Design review of an antibody Fv against a DUF1934 domain-containing protein

The target is a DUF1934 domain-containing protein, and the sequence used here may be one domain of it. The site spans several strands and adjoining loops, with a mix of aromatic, aliphatic and polar side chains. All structures and outcomes below are model predictions, plausible but untested by experiment.

Target sequence: MKRKVKISFQTTTFIQGQQPDAFSFDTEGDLYIKGSASYLRFKETHAHKQDVFSTMKWDGRELMLIRQGTIIMRQSFLAKEETYGRYVTPEASWETKARTDTLLVQLPTGAKQKGRIYVRYQFFLQGQLTGEHEIRLAVERIE

Starting Fv: VH: QITLKESGPTLVKPTQTLTLTCTFSGFSLLLFAVGVSWIRQPPGKALEWLASIQMFDKKSYNPSLKSRLTVTKDTSKNQVVLTMTNMDPVDTATYYCARVNYGVLTYWGQGTLVTVSS VL: DIQMTQSPSSLSTSVGDRVTITCRASQDIKNSLAWYQQKPGKAPKLLIYDAKTLYSGVASRFSGSGSGTDFTFTISSLQPEDVATYFCQQGGYESDTFGQGTKLEIK

Predicted structure:
């Protein structure tokens, strides 16, 4: 069963000795269960002029972020672990890695109307540390 | 702490090529949804977007000026370079570079006035 | 290509007045619209993005509304320091289109 949700999305980059650099947006999406995994699918309208579709897959241990547009991104997250991913453009692809400190996923399933996703991690592109980040989602079912 | 600064010639003759450098600090072009855009503003006129560059060397150009524009980056130097060929007096403008974050121009340089005169 | 049409082109009003500026897109842009303030001789400054989200450090008298093709920027009570040109922008990495601007002056 597919359920409509509203989403508050925030990303924060932490830079040593500086105030965190945060950016947020609101969007709507769909929450559904397929097999043993939950899927949250939403559109990132302001990230690019073209449509970017984001999917977060949660299987109870691993969070997988997939972005589909002119840039294709796949990155998984496991609490206290390093996981690999990839960015793909029409011209090339790059290996990514996330070293995840904290991962919390509470989806609004069953009787729950509200949920959240939180990821705190260090991010690497082709082995080079690019930054430390937070992703926060507040997810609420729409009647 | 996020800064951008434009540098290059302030006077260019018609037909010459303009090269401008944007030097920035406080952010990286290795981040998702982060880029640098070039925008110009003729004296007393509207803003006109020229070009953008983001991670993985993804480039975009104003279609009306595409044949004249090239944008490149040097991530080790935190620099973005704009080249515009065949300059004409109508190209006289203040040229800005700005940080793009999720499609929004969040920080702008002070701008540099480029005059094109015979 | 998306065109942004701003109105009015200029506006003269009094301190304390409510100011409204509109921006129309030639096609549906959802909420992908930003508003910038440019004071004379200065670079533009981001005020509002995603049609209605106030950027950090921006005064609460500024607001935005709308979605789709029709957007509105409002100053609830005009202050002397608000004399500027205001631009809307449909944004992205691949085609940034600015409105023509609205010059705001005090009577």

Numbering is sequential along each chain and follows no antibody scheme. Binder residues are marked VH or VL, and unmarked residues belong to the target. Each mutant is made from and compared with the running best, initially the starting Fv.

1. VH Y102S replaces a CDR-H3 tyrosine that rests against T11 and F23. The modelled interface deteriorates sharply, and the Fv can no longer be placed reliably. Serine keeps a hydroxyl but lacks the ring and its reach, so it probably leaves this patch of strand uncovered.

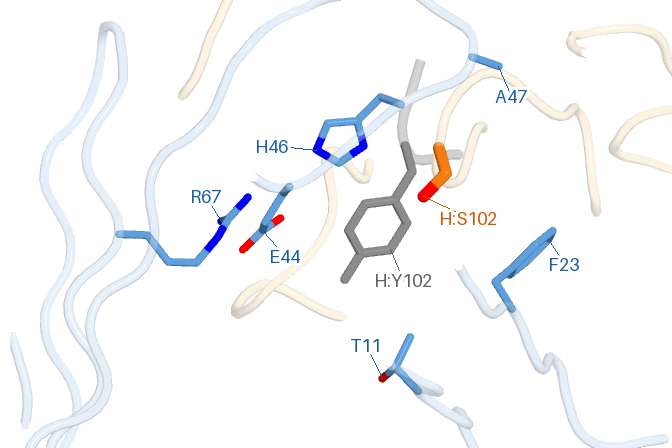
VH Y102S is shown near T11, F23 and E44, with the old side chain gray, the new one orange and target residues blue. Here and below, any dashes link polar atoms that lie close in one sampled model; the text counts only contacts that most of the models share.

2. VH M55P puts proline in CDR-H2, where methionine lies against Y87. The modelled interface deteriorates. Proline only grazes I71, and the Fv shifts, gaining hydrogen bonds to Q18 and D21 but losing packing at T130 and H46. Either the missing Y87 contact or proline's constraint on the loop could be responsible.

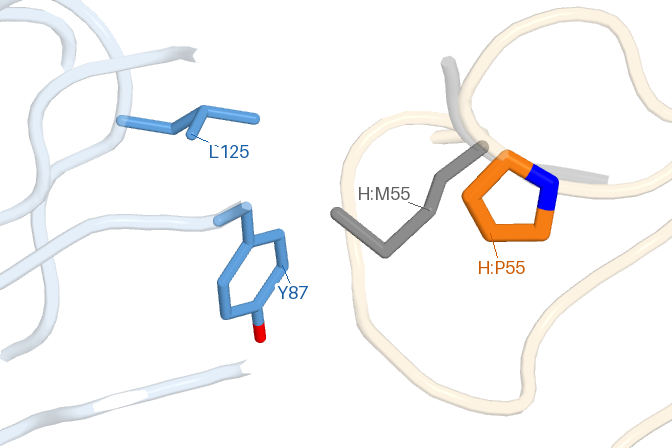
VH M55P is shown with Y87 and L125.

3. VL Y49F + VL Q90F + VL G92H alters the framework and CDR-L3. The tyrosine contacts F23 and hydrogen-bonds to the S24 backbone, the glutamine has no consistent partner, and the glycine brushes K49. The result is a severe deterioration of the modelled interface, with no dependable pose. Phenylalanine cannot make the S24 bond, though the bulkier CDR-L3 residues may matter as much.

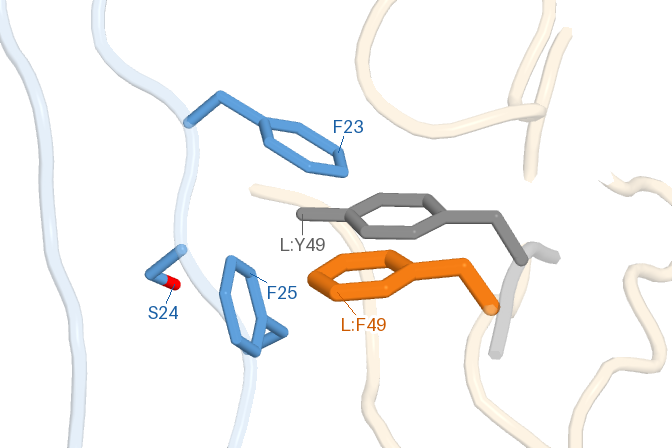
VL Y49F is shown with F23, S24 and F25.

4. VH K58N + VH N101M + VL Y93R changes three loops. The lysine contacts T70 and I71, hydrogen-bonding to the former, while the asparagine skims D21 and F23 and the tyrosine skims H48. The modelled interface improves, and this mutant becomes the running best. VH N58 retains the I71 contact, VH M101 settles against F23, and VL R93 forms a main-chain hydrogen bond with K49, although VL D50 loses H46. Methionine plausibly suits the nonpolar F23 ring better than asparagine does, but the three effects cannot be separated.

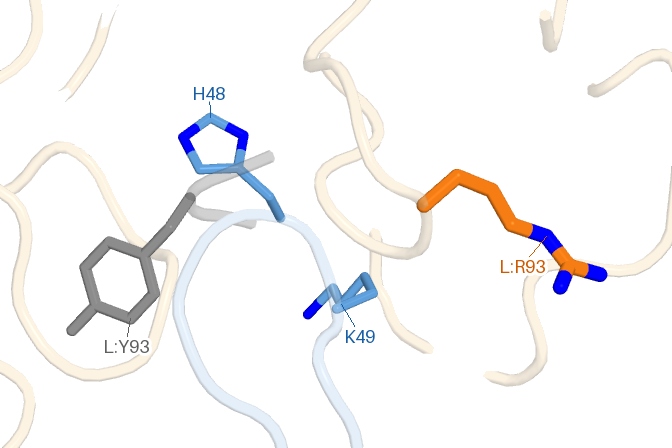
VL Y93R is shown with H48 and K49, with the old binder laid onto the new pose.

5. VH G26P + VL G92P + VL D96E replaces, respectively, a glycine at the edge of I15 and Q18, a glycine without a steady partner, and an aspartate just touching H48. Here the modelled interface deteriorates greatly. In a shifted pose, VL P92 meets A47 and bonds to the H48 backbone, and VL E94 gains a salt bridge to K49. VH P26 has no lasting contact, and VL E96 stays marginal. The new contacts do not explain the loss; the prolines may distort their loops.

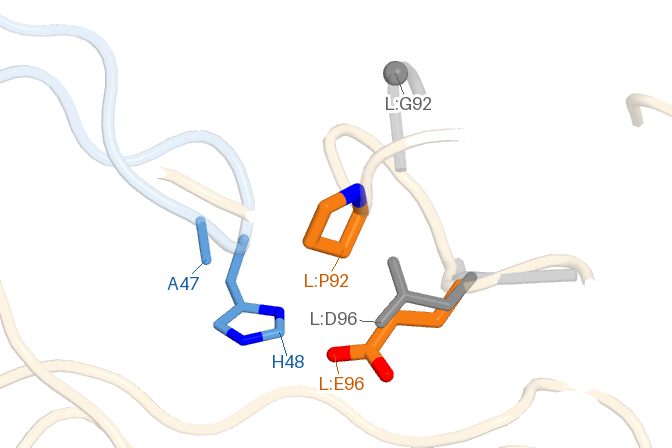
VL G92P + VL D96E is shown with A47 and H48, with the old binder laid onto the new pose.

6. VH Q54Y exchanges a CDR-H2 glutamine that makes no consistent target contact. The modelled interface improves greatly, giving a new running best. Tyrosine lies against H48 and K49, VH F32 and VH A33 gain contact with A47, and the VH G26 backbone bonds to Q18, while VH Y102 loses H46. The ring probably gives the target loop around H48 a broad surface to rest on.

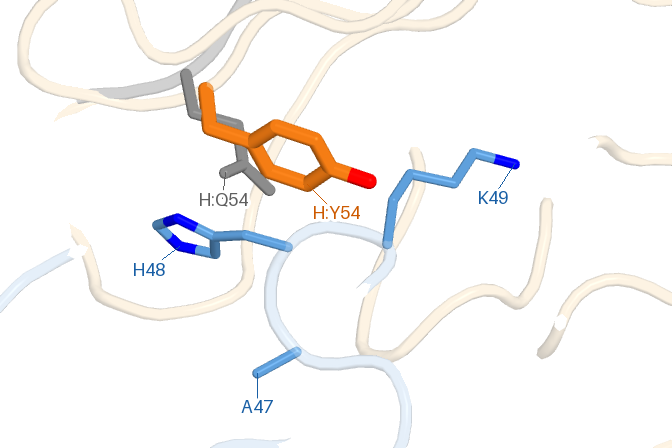
VH Q54Y is shown with A47, H48 and K49.

7. VH Y54A + VH S60Y + VL G91S replaces the tyrosine on H48 and K49, a serine against K49, and a glycine grazing H46 and K49. The modelled interface deteriorates markedly. VH A54 keeps only H48, VH Y60 contacts H48 and K49 and bonds to the H48 backbone, and the VL S91 backbone bonds to H46. The bonds from VH G26 to Q18 and VH G103 to H46 disappear. Losing the VH Y54 ring likely outweighs the additions.

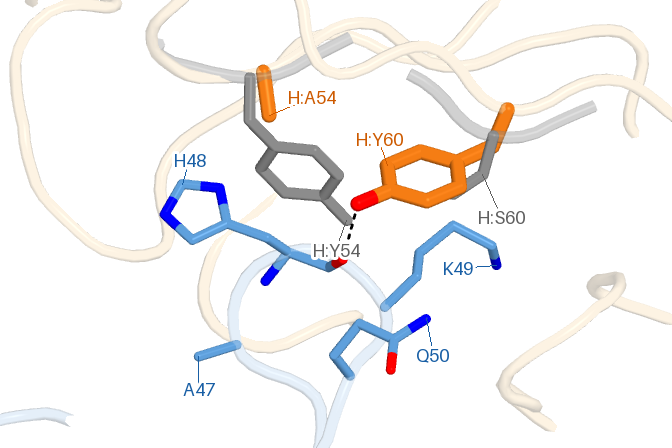
VH Y54A + VH S60Y is shown with A47, H48, K49 and Q50.

8. VH Y54G removes the same side chain from H48 and K49, with no other change. A large deterioration of the modelled interface follows. Glycine holds no steady contact, the pose moves, and interactions with D21, Q18 and A47 are lost. This suggests that the tyrosine helps position the whole Fv.

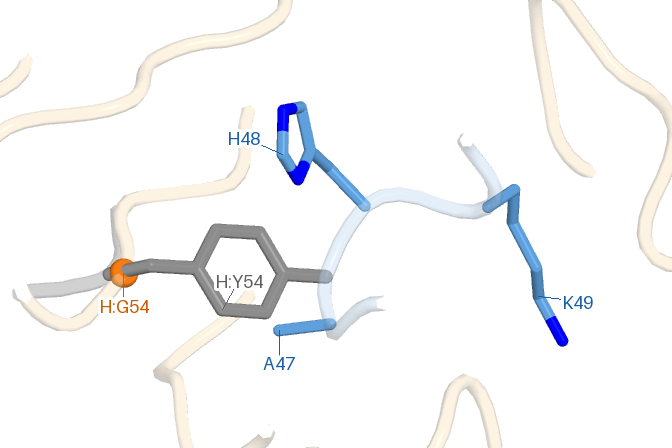
VH Y54G is shown with A47, H48 and K49.

9. VH F27Y + VL R93W + VL D96S changes a phenylalanine lightly touching I15, an arginine lightly touching H46 and K49, and an aspartate salt-bridged to K49. The modelled interface deteriorates steeply, leaving no pose firm enough to read. Loss of the charge pair is one plausible cause, and the bulk of tryptophan is another.

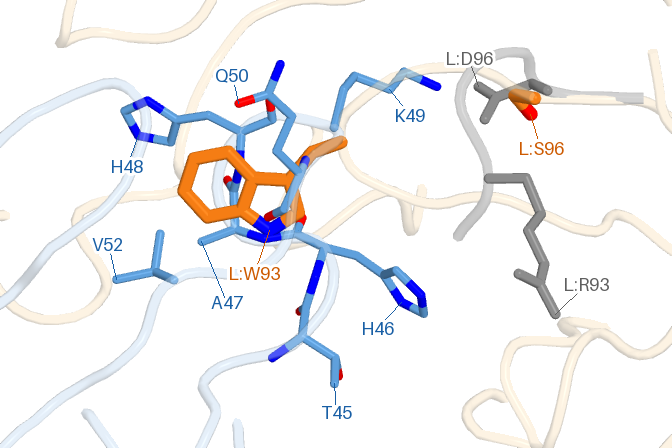
VL R93W + VL D96S is shown with the T45 to Q50 loop, with the mutant laid onto the earlier design's pose.

10. VH Y54G + VH M55P + VH F56L rewrites a stretch of CDR-H2 in which tyrosine contacts H48 and K49, methionine contacts Y87, and phenylalanine contacts Y87, W94 and L125. The modelled interface deteriorates heavily. The Fv shifts, VH G54 has no stable partner, the VH P55 backbone bonds to Y87, and VH L56 lies against V52, I71 and M73. The glycine and proline replacements have each done harm alone, so the leucine's share is unclear.

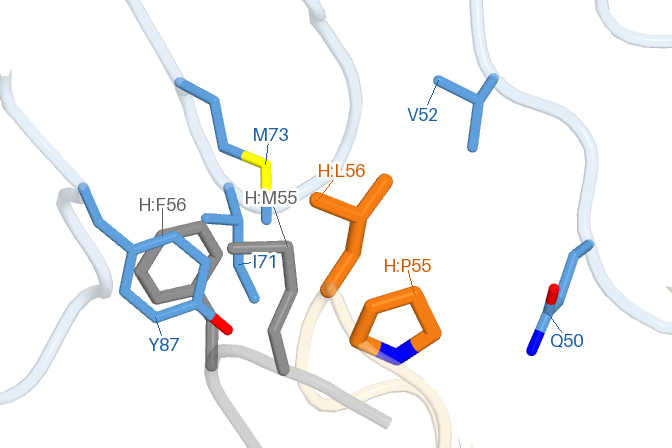
VH M55P + VH F56L is shown with V52, I71, M73 and Y87, with the old binder laid onto the new pose.

11. VH A33G + VH Y54G + VL R93Y replaces an alanine that touches A47 and bonds through its backbone to H48, the tyrosine on H48 and K49, and the arginine bordering H46 and K49. The modelled interface deteriorates by a wide margin. The VH G33 backbone bonds to H46, while VH G54 only brushes A47 and VL Y93 only brushes K49. Reduced packing around this loop is the likely reason, and gains at E44 and L125 do not compensate.

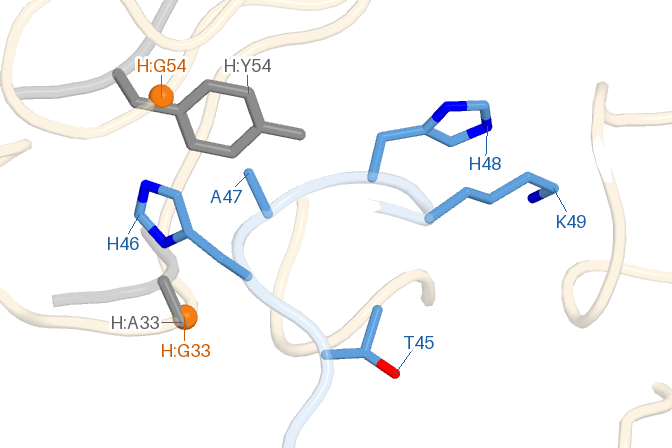
VH A33G + VH Y54G is shown with target residues T45 to K49.

12. VH G26A + VH T106S + VL Y49R changes the glycine bonded to Q18, a threonine against F23, and the tyrosine on F23 and S24. Deterioration of the modelled interface is pronounced. VL R49 preserves the tyrosine's contacts and adds a bond to S24, but VH A26 loses the Q18 bond, VH S106 leaves F23, and VH G103 loses its H46 bond. The contacts point toward the VH replacements, although arginine's charge may also carry a cost.

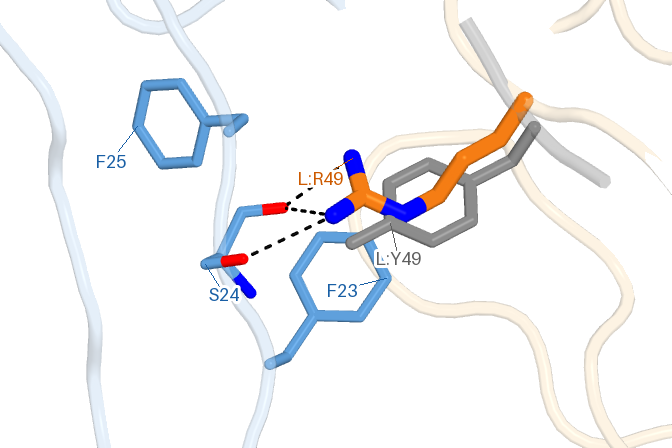
VL Y49R is shown with F23, S24 and F25.

13. VL Y49M + VL R93I + VL D96S replaces the tyrosine on F23 and S24, the arginine bordering H46 and K49, and the aspartate paired with K49. The modelled interface deteriorates severely, and no trustworthy placement emerges. The new side chains cannot reproduce the tyrosine's S24 bond or the salt bridge, and either loss could contribute.

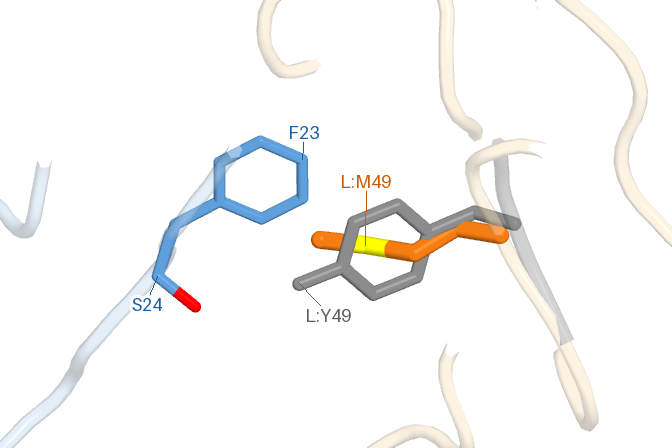
VL Y49M is shown with F23 and S24, with the mutant laid onto the earlier design's pose.

14. VH N58D + VH S60Y + VL G91S changes an asparagine now only grazing H48, T70 and I71, the serine against K49, and the glycine skimming H46 and K49. The modelled interface improves, and all three replacements enter the running best. VH D58 hydrogen-bonds to H48 and T70. VH Y60 lies along H48, K49 and Q50 and bonds to T70 and the H48 backbone, while VL S91 contacts H46. VH Y54 trades its K49 packing for a bond to that residue's backbone. Mutant 7 shares two of these replacements, so any benefit from them may depend on keeping VH Y54, adding VH D58, or both.

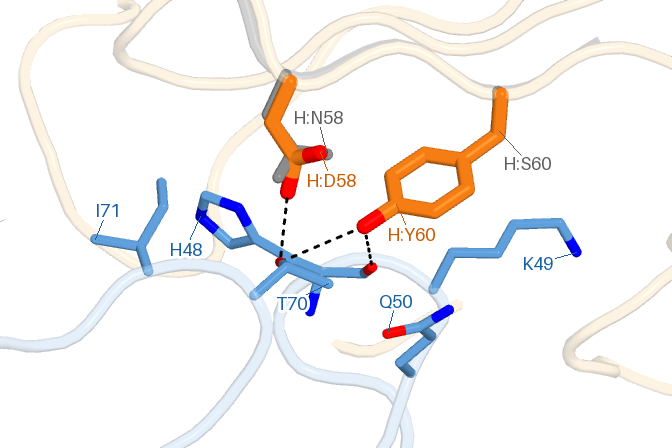
VH N58D + VH S60Y is shown with H48, K49, Q50, T70 and I71.

15. VH G103L adds a side chain to a CDR-H3 glycine whose backbone bonds to that of H46. The modelled interface deteriorates sharply. Leucine contacts H46, H48 and K49, but the backbone bond is gone, and the displaced Fv loses contacts at Q18 and T130. Glycine probably permits a close approach that leucine obstructs.

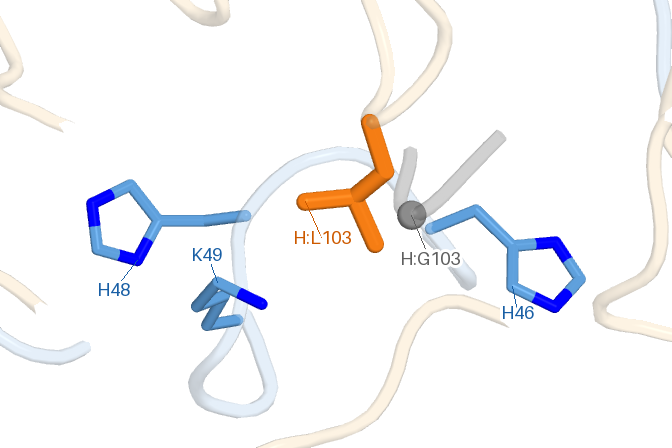
VH G103L is shown with H46, H48 and K49.

Mutant 14 is the best design overall, with a confidently predicted interface that is greatly improved over the start. It combines mutants 4, 6 and 14, amounting to VH Q54Y + VH K58D + VH S60Y + VH N101M + VL G91S + VL Y93R.

Final Fv: VH: QITLKESGPTLVKPTQTLTLTCTFSGFSLLLFAVGVSWIRQPPGKALEWLASIYMFDDKYYNPSLKSRLTVTKDTSKNQVVLTMTNMDPVDTATYYCARVMYGVLTYWGQGTLVTVSS VL: DIQMTQSPSSLSTSVGDRVTITCRASQDIKNSLAWYQQKPGKAPKLLIYDAKTLYSGVASRFSGSGSGTDFTFTISSLQPEDVATYFCQQSGRESDTFGQGTKLEIK

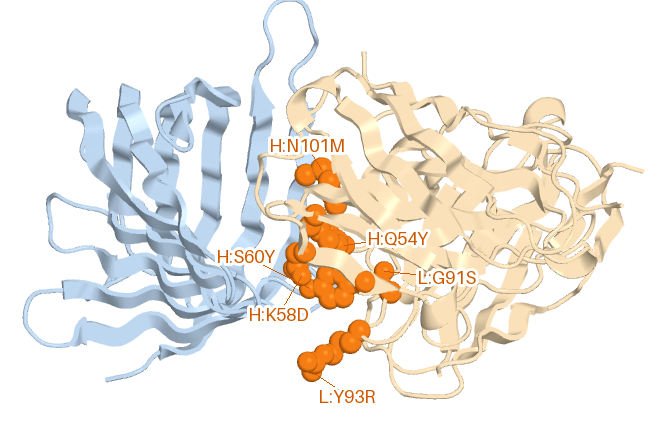
The final complex is shown with the target pale blue, the binder pale orange and side chains that differ from the start as orange spheres.

The predictions favor a binder that encloses the target's H46 to Q50 loop while covering F23. Single replacements give the clearest support to tyrosines at VH 54 and VH 102, and to glycine at VH 103. Around the loop, evidence from combined replacements also favors hydrogen-bonding VH D58, aromatic VH Y60, small VL S91 and acidic VL D96 opposite K49.

At F23, the preferred model adds packing from VH M101, VH V104, VH T106 and VL Y49, whose hydroxyl reaches the S24 backbone, while VH R99 pairs with nearby D21. Hydrophobic VH M55 and VH F56 cover the patch around Y87 and W94. The predictions argue against shrinking the tyrosines at VH 54 and VH 102, adding bulk at VH 103 or placing proline at VH 55. Less conclusively, they disfavor replacing VH G26 or VL Y49, or removing the K49 salt bridge. Extra local contacts are a poor guide when they come at the expense of the existing pose and its backbone hydrogen bonds.